A phenylalanine, set beside a proline in a loop, was the most distinctive residue of this site on the target, a DUF4304 domain-containing protein from a Paracoccaceae bacterium. The binder was a helical miniprotein of 94 residues. All structures and outcomes here were computational predictions, and no affinity was measured.

Target sequence: MTHKEHRQAMETALKSILVPDLRARGFRGSFPHFRRQTDDRVDFLSIQFKRSGGSFCVEIGQTGPDGLTEGPFRDRPVAKLDVTYLKDRLRLGSRPHEGISDHWYVFGPASYDPPAPMSDHDAIARDVVGHVAIDGEAWWDTHARTL

Starting binder: MERDIDWLEEAVARIRRRGDDYTEDMKVVILEFILMLREALRVSRDRRVRRRVRRMLRRFRELKRRKRPIREADVEEALRLLRRVAAEERRRQQ

In the starting model, binder helices 1 and 2 met the target loop bearing P72 and F73. They also reached target T84 and Y85, the basic K87, R89 and R91, and the polar Q48 and E59. Each mutant carried replacements in the binder and was compared with the reference, the best design up to that point.

## Mutant 1: Y22→P + D25→E

Binder Y22, in the loop between the helices, only grazed target F49 and R51. D25, on helix 2, formed a salt bridge with target R89, hydrogen-bonded to Q48 and rested against T84. The mutant scored about level with the reference and was not kept. P22 lay against target Q48, while E25 retained the salt bridge but lost the Q48 and T84 contacts. Preserving the negative charge may have made the longer side chain tolerable.

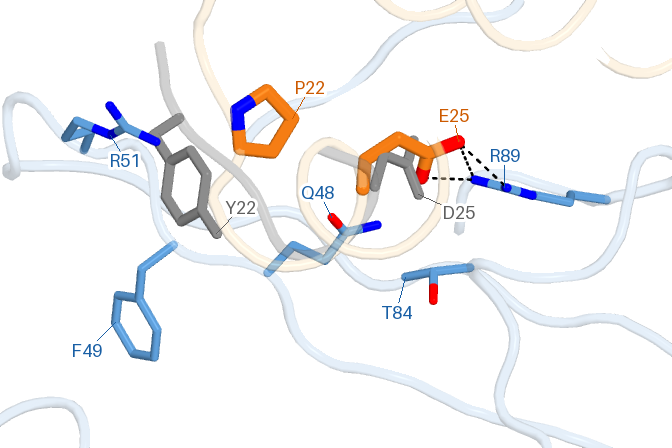
Y22→P and D25→E near target Q48, R51 and R89, with old side chains in gray, new ones in orange and target residues in blue. Throughout, dashed lines are the polar contacts of just the one model drawn; the text goes by what most predictions agree on, which may be fewer bonds.

## Mutant 2: R14→E

Binder R14, on helix 1, sat close to target R89, a pairing of like charges. Its replacement was predicted to impair binding and was discarded. The calculation found no reliable binding geometry. Glutamate might have been expected to attract R89, so charge matching alone did not explain this position.

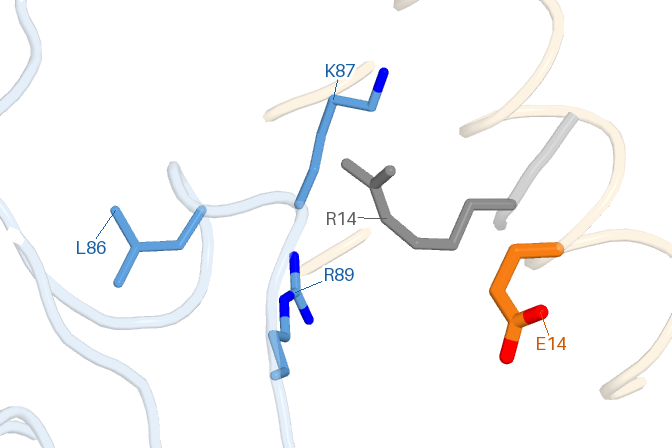
R14→E with target L86, K87 and R89.

## Mutant 3: Y22→F + D25→F + L31→V

Alongside the marginal Y22 and the salt-bridging D25, this mutant altered binder L31, a helix 2 residue lying against target F73. The combination was disfavored by the calculation, and no dependable complex emerged. Phenylalanine at 25 could not pair with the charge of target R89, a plausible cost, although the other replacements may have contributed.

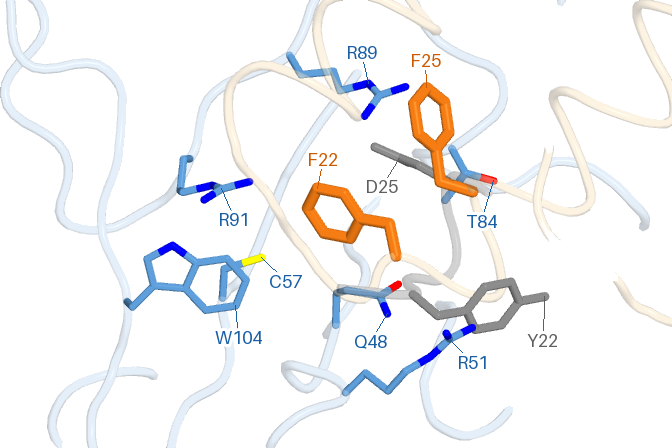
Y22→F and D25→F with target residues including Q48, R51, T84 and R89.

## Mutant 4: W7→Y + E24→T

Binder W7, on helix 1, covered target G71, P72 and K87. E24, on helix 2, hydrogen-bonded to target H33 and also contacted Q48. The mutant scored below the reference, with its placement uncertain. A smaller ring may have covered the target's glycine and proline less well, and threonine may have fallen short of H33; the effects could not be separated.

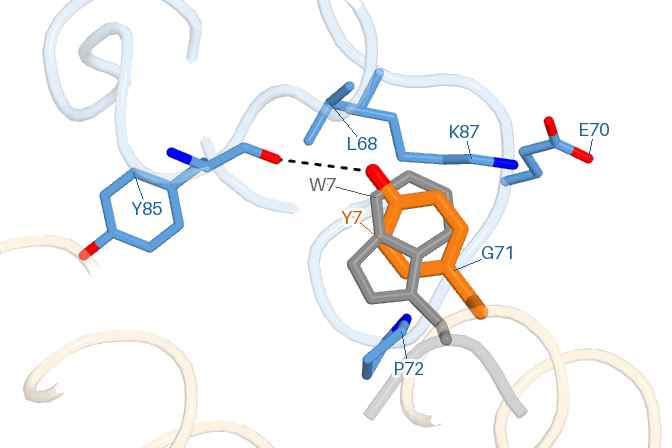
W7→Y with target residues including G71, P72 and K87.

## Mutant 5: D25→L + V28→I

Binder D25 paired with target R89, while V28, a turn further along helix 2, nestled against target F73, T84 and Y85. These replacements were expected to reduce affinity and were dropped. No trustworthy arrangement was found. Leucine removed the acid facing R89, and isoleucine may have crowded a space that suited valine.

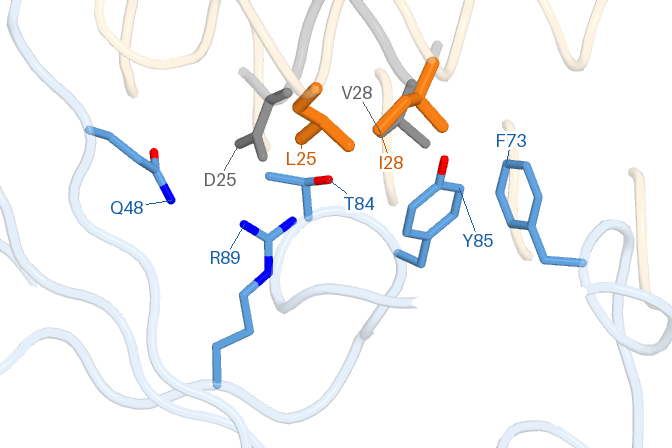
D25→L and V28→I with target Q48, F73, T84, Y85 and R89.

## Mutant 6: M36→A

Binder M36, on helix 2, had no persistent contact with the target. Trimming it was strongly favored by the calculation, and the mutant became the reference. A36 made no persistent contact either, but other residues adjusted. Binder R14 now lay against target R89, and D21 gained a hydrogen bond to the backbone of target R51. Some contacts disappeared, including the salt bridge from binder D4 to target R74. These exchanges did not readily explain so large a gain; the small, helix-favoring alanine may have changed how the binder's own helices settled.

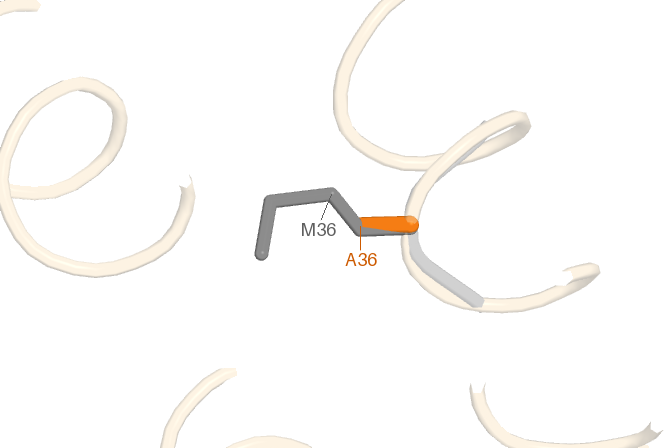
M36→A, with the earlier binder superimposed on the mutant's pose and no target residue near enough to draw.

## Mutant 7: R18→Y + D25→H

Binder R18, on helix 1, formed a salt bridge with target E59, despite the nearby positive charges of R89 and R91. D25 supplied the bridge to target R89. The mutant scored far below the reference and could not be placed with confidence. Both charge pairs had been removed together, a likely cause that left their individual importance unresolved.

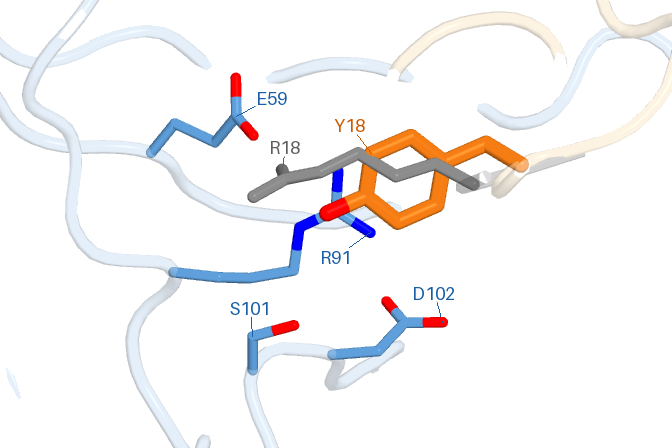
R18→Y with target E59, R91, S101 and D102.

## Mutant 8: K67→R

Binder K67, in a later loop, leaned against target R51. Although it conserved charge, the replacement was predicted to impair binding severely and was rejected. R67 made a backbone hydrogen bond with target R51, while binder T23 lost its packing against target Q48. The bulkier side chain may have disturbed this edge of the interface, but the contacts hardly accounted for the size of the loss.

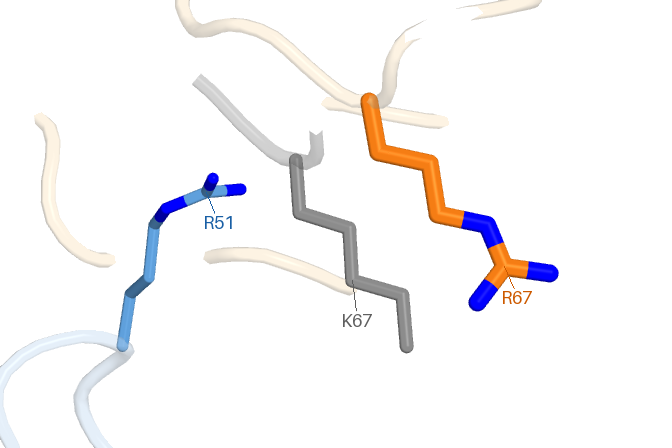
K67→R beside target R51.

## Mutant 9: D4→E + D21→W + E24→Q

Binder D4 now only brushed target P72. D21 lay against target K50, R51 and S52, hydrogen-bonding to the latter two, and E24 engaged target P32, H33 and Q48. The calculation strongly disfavored the set and gave no credible complex. Tryptophan seemed poorly suited to replace a small acid in that polar setting, though it was not tested alone.

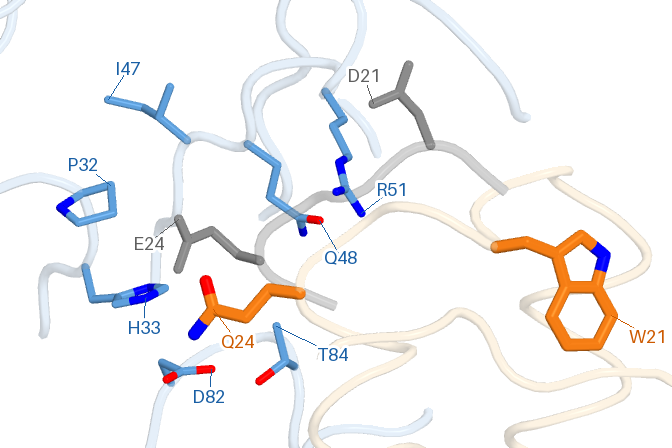
D21→W and E24→Q with target residues including H33, Q48 and R51.

## Mutant 10: L31→E

In the current reference, binder L31 had no lasting contact with the target. Predicted binding was essentially unchanged by its replacement, and the reference stood. E31 likewise made no lasting contact, which probably explained why exchanging a hydrophobic side chain for a charged one mattered so little.

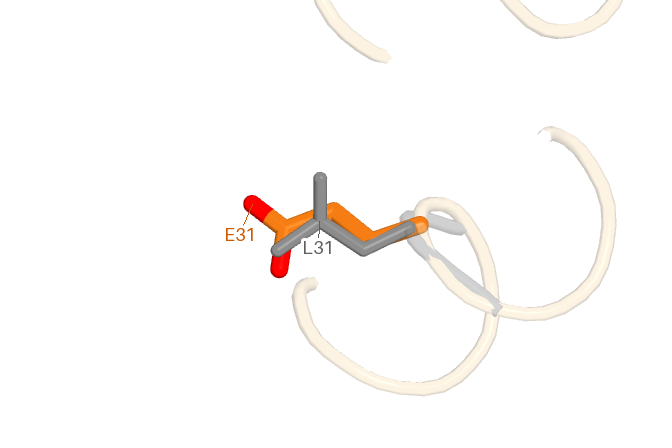
L31→E, with no target residue close enough to be shown.

## Mutant 11: E24→R + D25→W + E32→K

Three acids on binder helix 2 were replaced: E24 beside target H33 and Q48, D25 opposite R89, and E32 against F73. The mutant was expected to reduce affinity sharply. No convincing binding mode remained. Making this face much more positive probably suited it poorly to a site rich in arginine and lysine, and the bulk of tryptophan may have added to the difficulty.

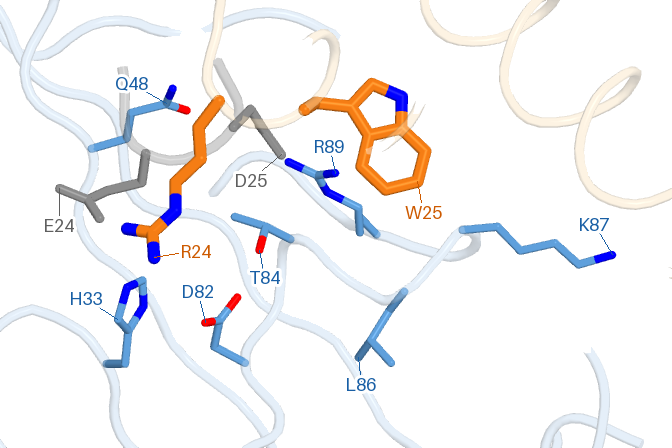
E24→R and D25→W with target residues including H33, Q48, T84 and R89.

## Mutant 12: E24→P + E32→A

Binder E24 hydrogen-bonded at target H33 and Q48, and E32 rested on target F73. The calculation neither favored nor disfavored the pair, which was not retained. P24 lay against target Q48 and T84, and A32 against P72 and F73. Neither glutamate therefore appeared indispensable. Proline is often tolerated at the start of a helix, and the new packing may have offset the lost hydrogen bonds.

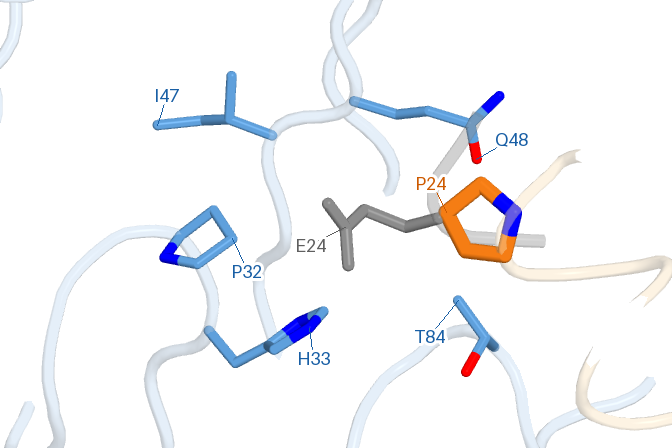
E24→P with target P32, H33, I47, Q48 and T84.

## Mutant 13: R3→M + T23→Q

Binder R3, on helix 1, sat near the like charge of target R74. The binder's loop residue T23 touched and hydrogen-bonded to target Q48. This mutant scored far below the reference, and its position on the target was unresolved. Since removing R3 should have eased repulsion, disruption of the short threonine contact was a plausible, though unisolated, cause.

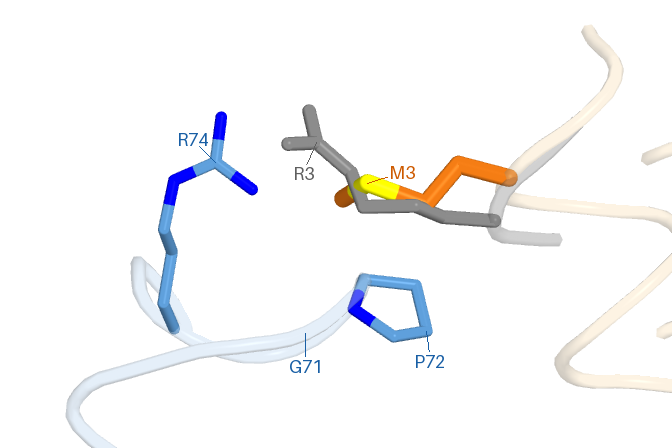
R3→M with target G71, P72 and R74, the mutant superimposed on the reference pose.

## Mutant 14: R14→F + L31→E + E32→G

Binder R14 lay against the similarly charged target R89, L31 lacked a stable partner, and E32 touched target F73. Together, the replacements were predicted to improve binding, and all three entered the reference.

The binder shifted on the target. F14 lay against target K87 and R89, E31 reached F73, and G32 only skimmed P72 and F73. Binder W7 and V28 regained contact with target G71 and F73, respectively, and D4 recovered its salt bridge to R74. An aromatic ring can pack along lysine and arginine side chains without repelling them, offering a broad surface that the glutamate of mutant 2 lacked. L31→E had been neutral alone, but the gain could not be assigned to any single replacement.

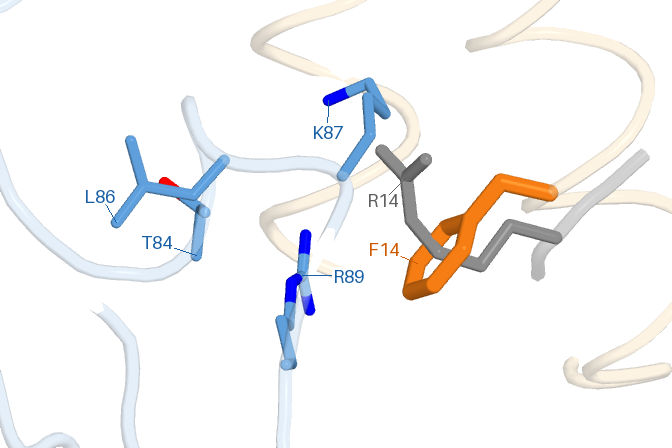
R14→F with target T84, L86, K87 and R89.

## Mutant 15: A11→G + Y22→L

Binder A11, on helix 1, made only slight contact with target K87, as did Y22 with target R51. The mutant scored much like the reference and was set aside. G11 still grazed target K87, L22 brushed Q48, and binder R3 gained a salt bridge to target E70. Both replaced side chains had probably contributed little.

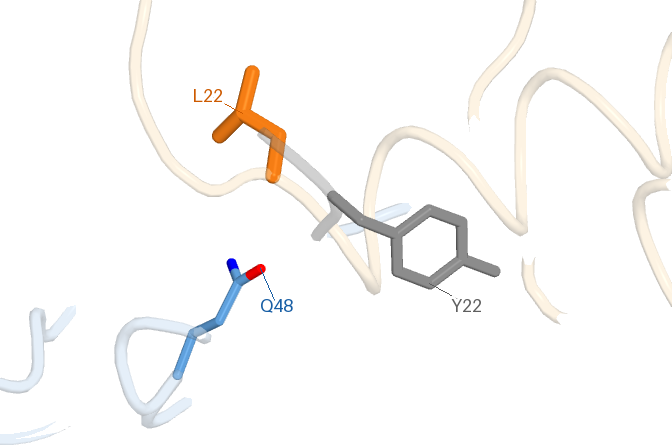
Y22→L near target Q48, with the earlier binder superimposed on the mutant's pose.

## Mutant 16: R3→G + D6→E

Near the start of binder helix 1, R3 lightly touched target E70 and G71, while D6 had no regular partner. The pair was expected to enhance affinity and was adopted. G3 only grazed target G71, and E6 remained without a partner, so direct contacts did not explain the gain. Glutamate's greater helix propensity, or reduced positive charge near target R74, may have helped.

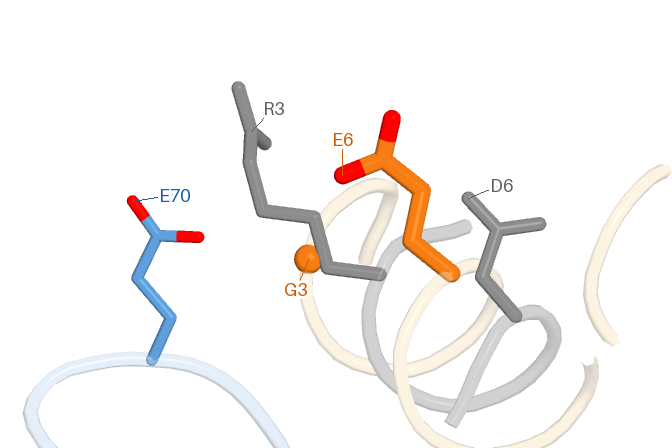
R3→G and D6→E with target E70.

## The final design

Mutant 16 was the best design overall. It carried R3→G + D6→E + R14→F + L31→E + E32→G + M36→A and scored far above the starting binder, with a confidently predicted interface.

Final binder: MEGDIEWLEEAVAFIRRRGDDYTEDMKVVIEGFILALREALRVSRDRRVRRRVRRMLRRFRELKRRKRPIREADVEEALRLLRRVAAEERRRQQ

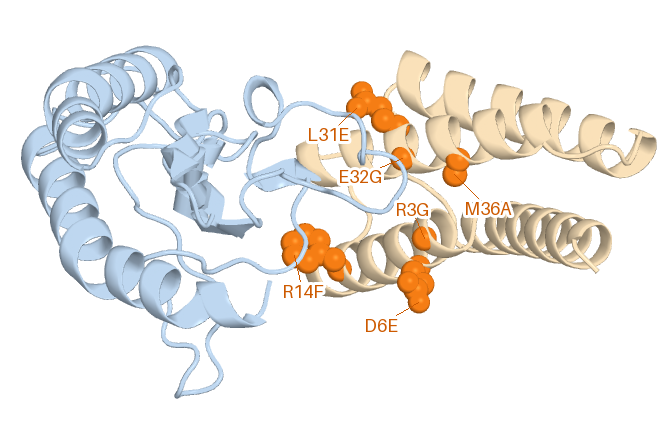
The whole final complex, with the target in pale blue, the binder in pale orange and side chains that differ from the start as orange spheres.

The predictions favored close, largely nonpolar packing around target P72 and F73. Binder W7 supplied a broad ring over G71, P72 and F73, and the compact V28 fitted against F73, T84 and Y85. Binder E31 and L35 completed the cover on F73. The best design also had small residues at binder positions 3, 32 and 36, although only alanine at 36 was predicted to help by itself.

The target's charged residues were met by complementary partners: binder D4 with target R74, E10 with K87, R18 with E59, and D25 with R89. Position 25 tolerated glutamate, whereas every mutant lacking an acid there scored lower, always with other replacements present. At position 14, the favored design laid an aromatic ring against target K87 and R89.

The calculations argued against glutamate at binder position 14, arginine at 67, and a more positive face on helix 2. They also suggested caution in shrinking W7, enlarging V28, removing the charge of R18, or placing longer side chains at loop positions 21 and 23, though these changes were tested only in combination.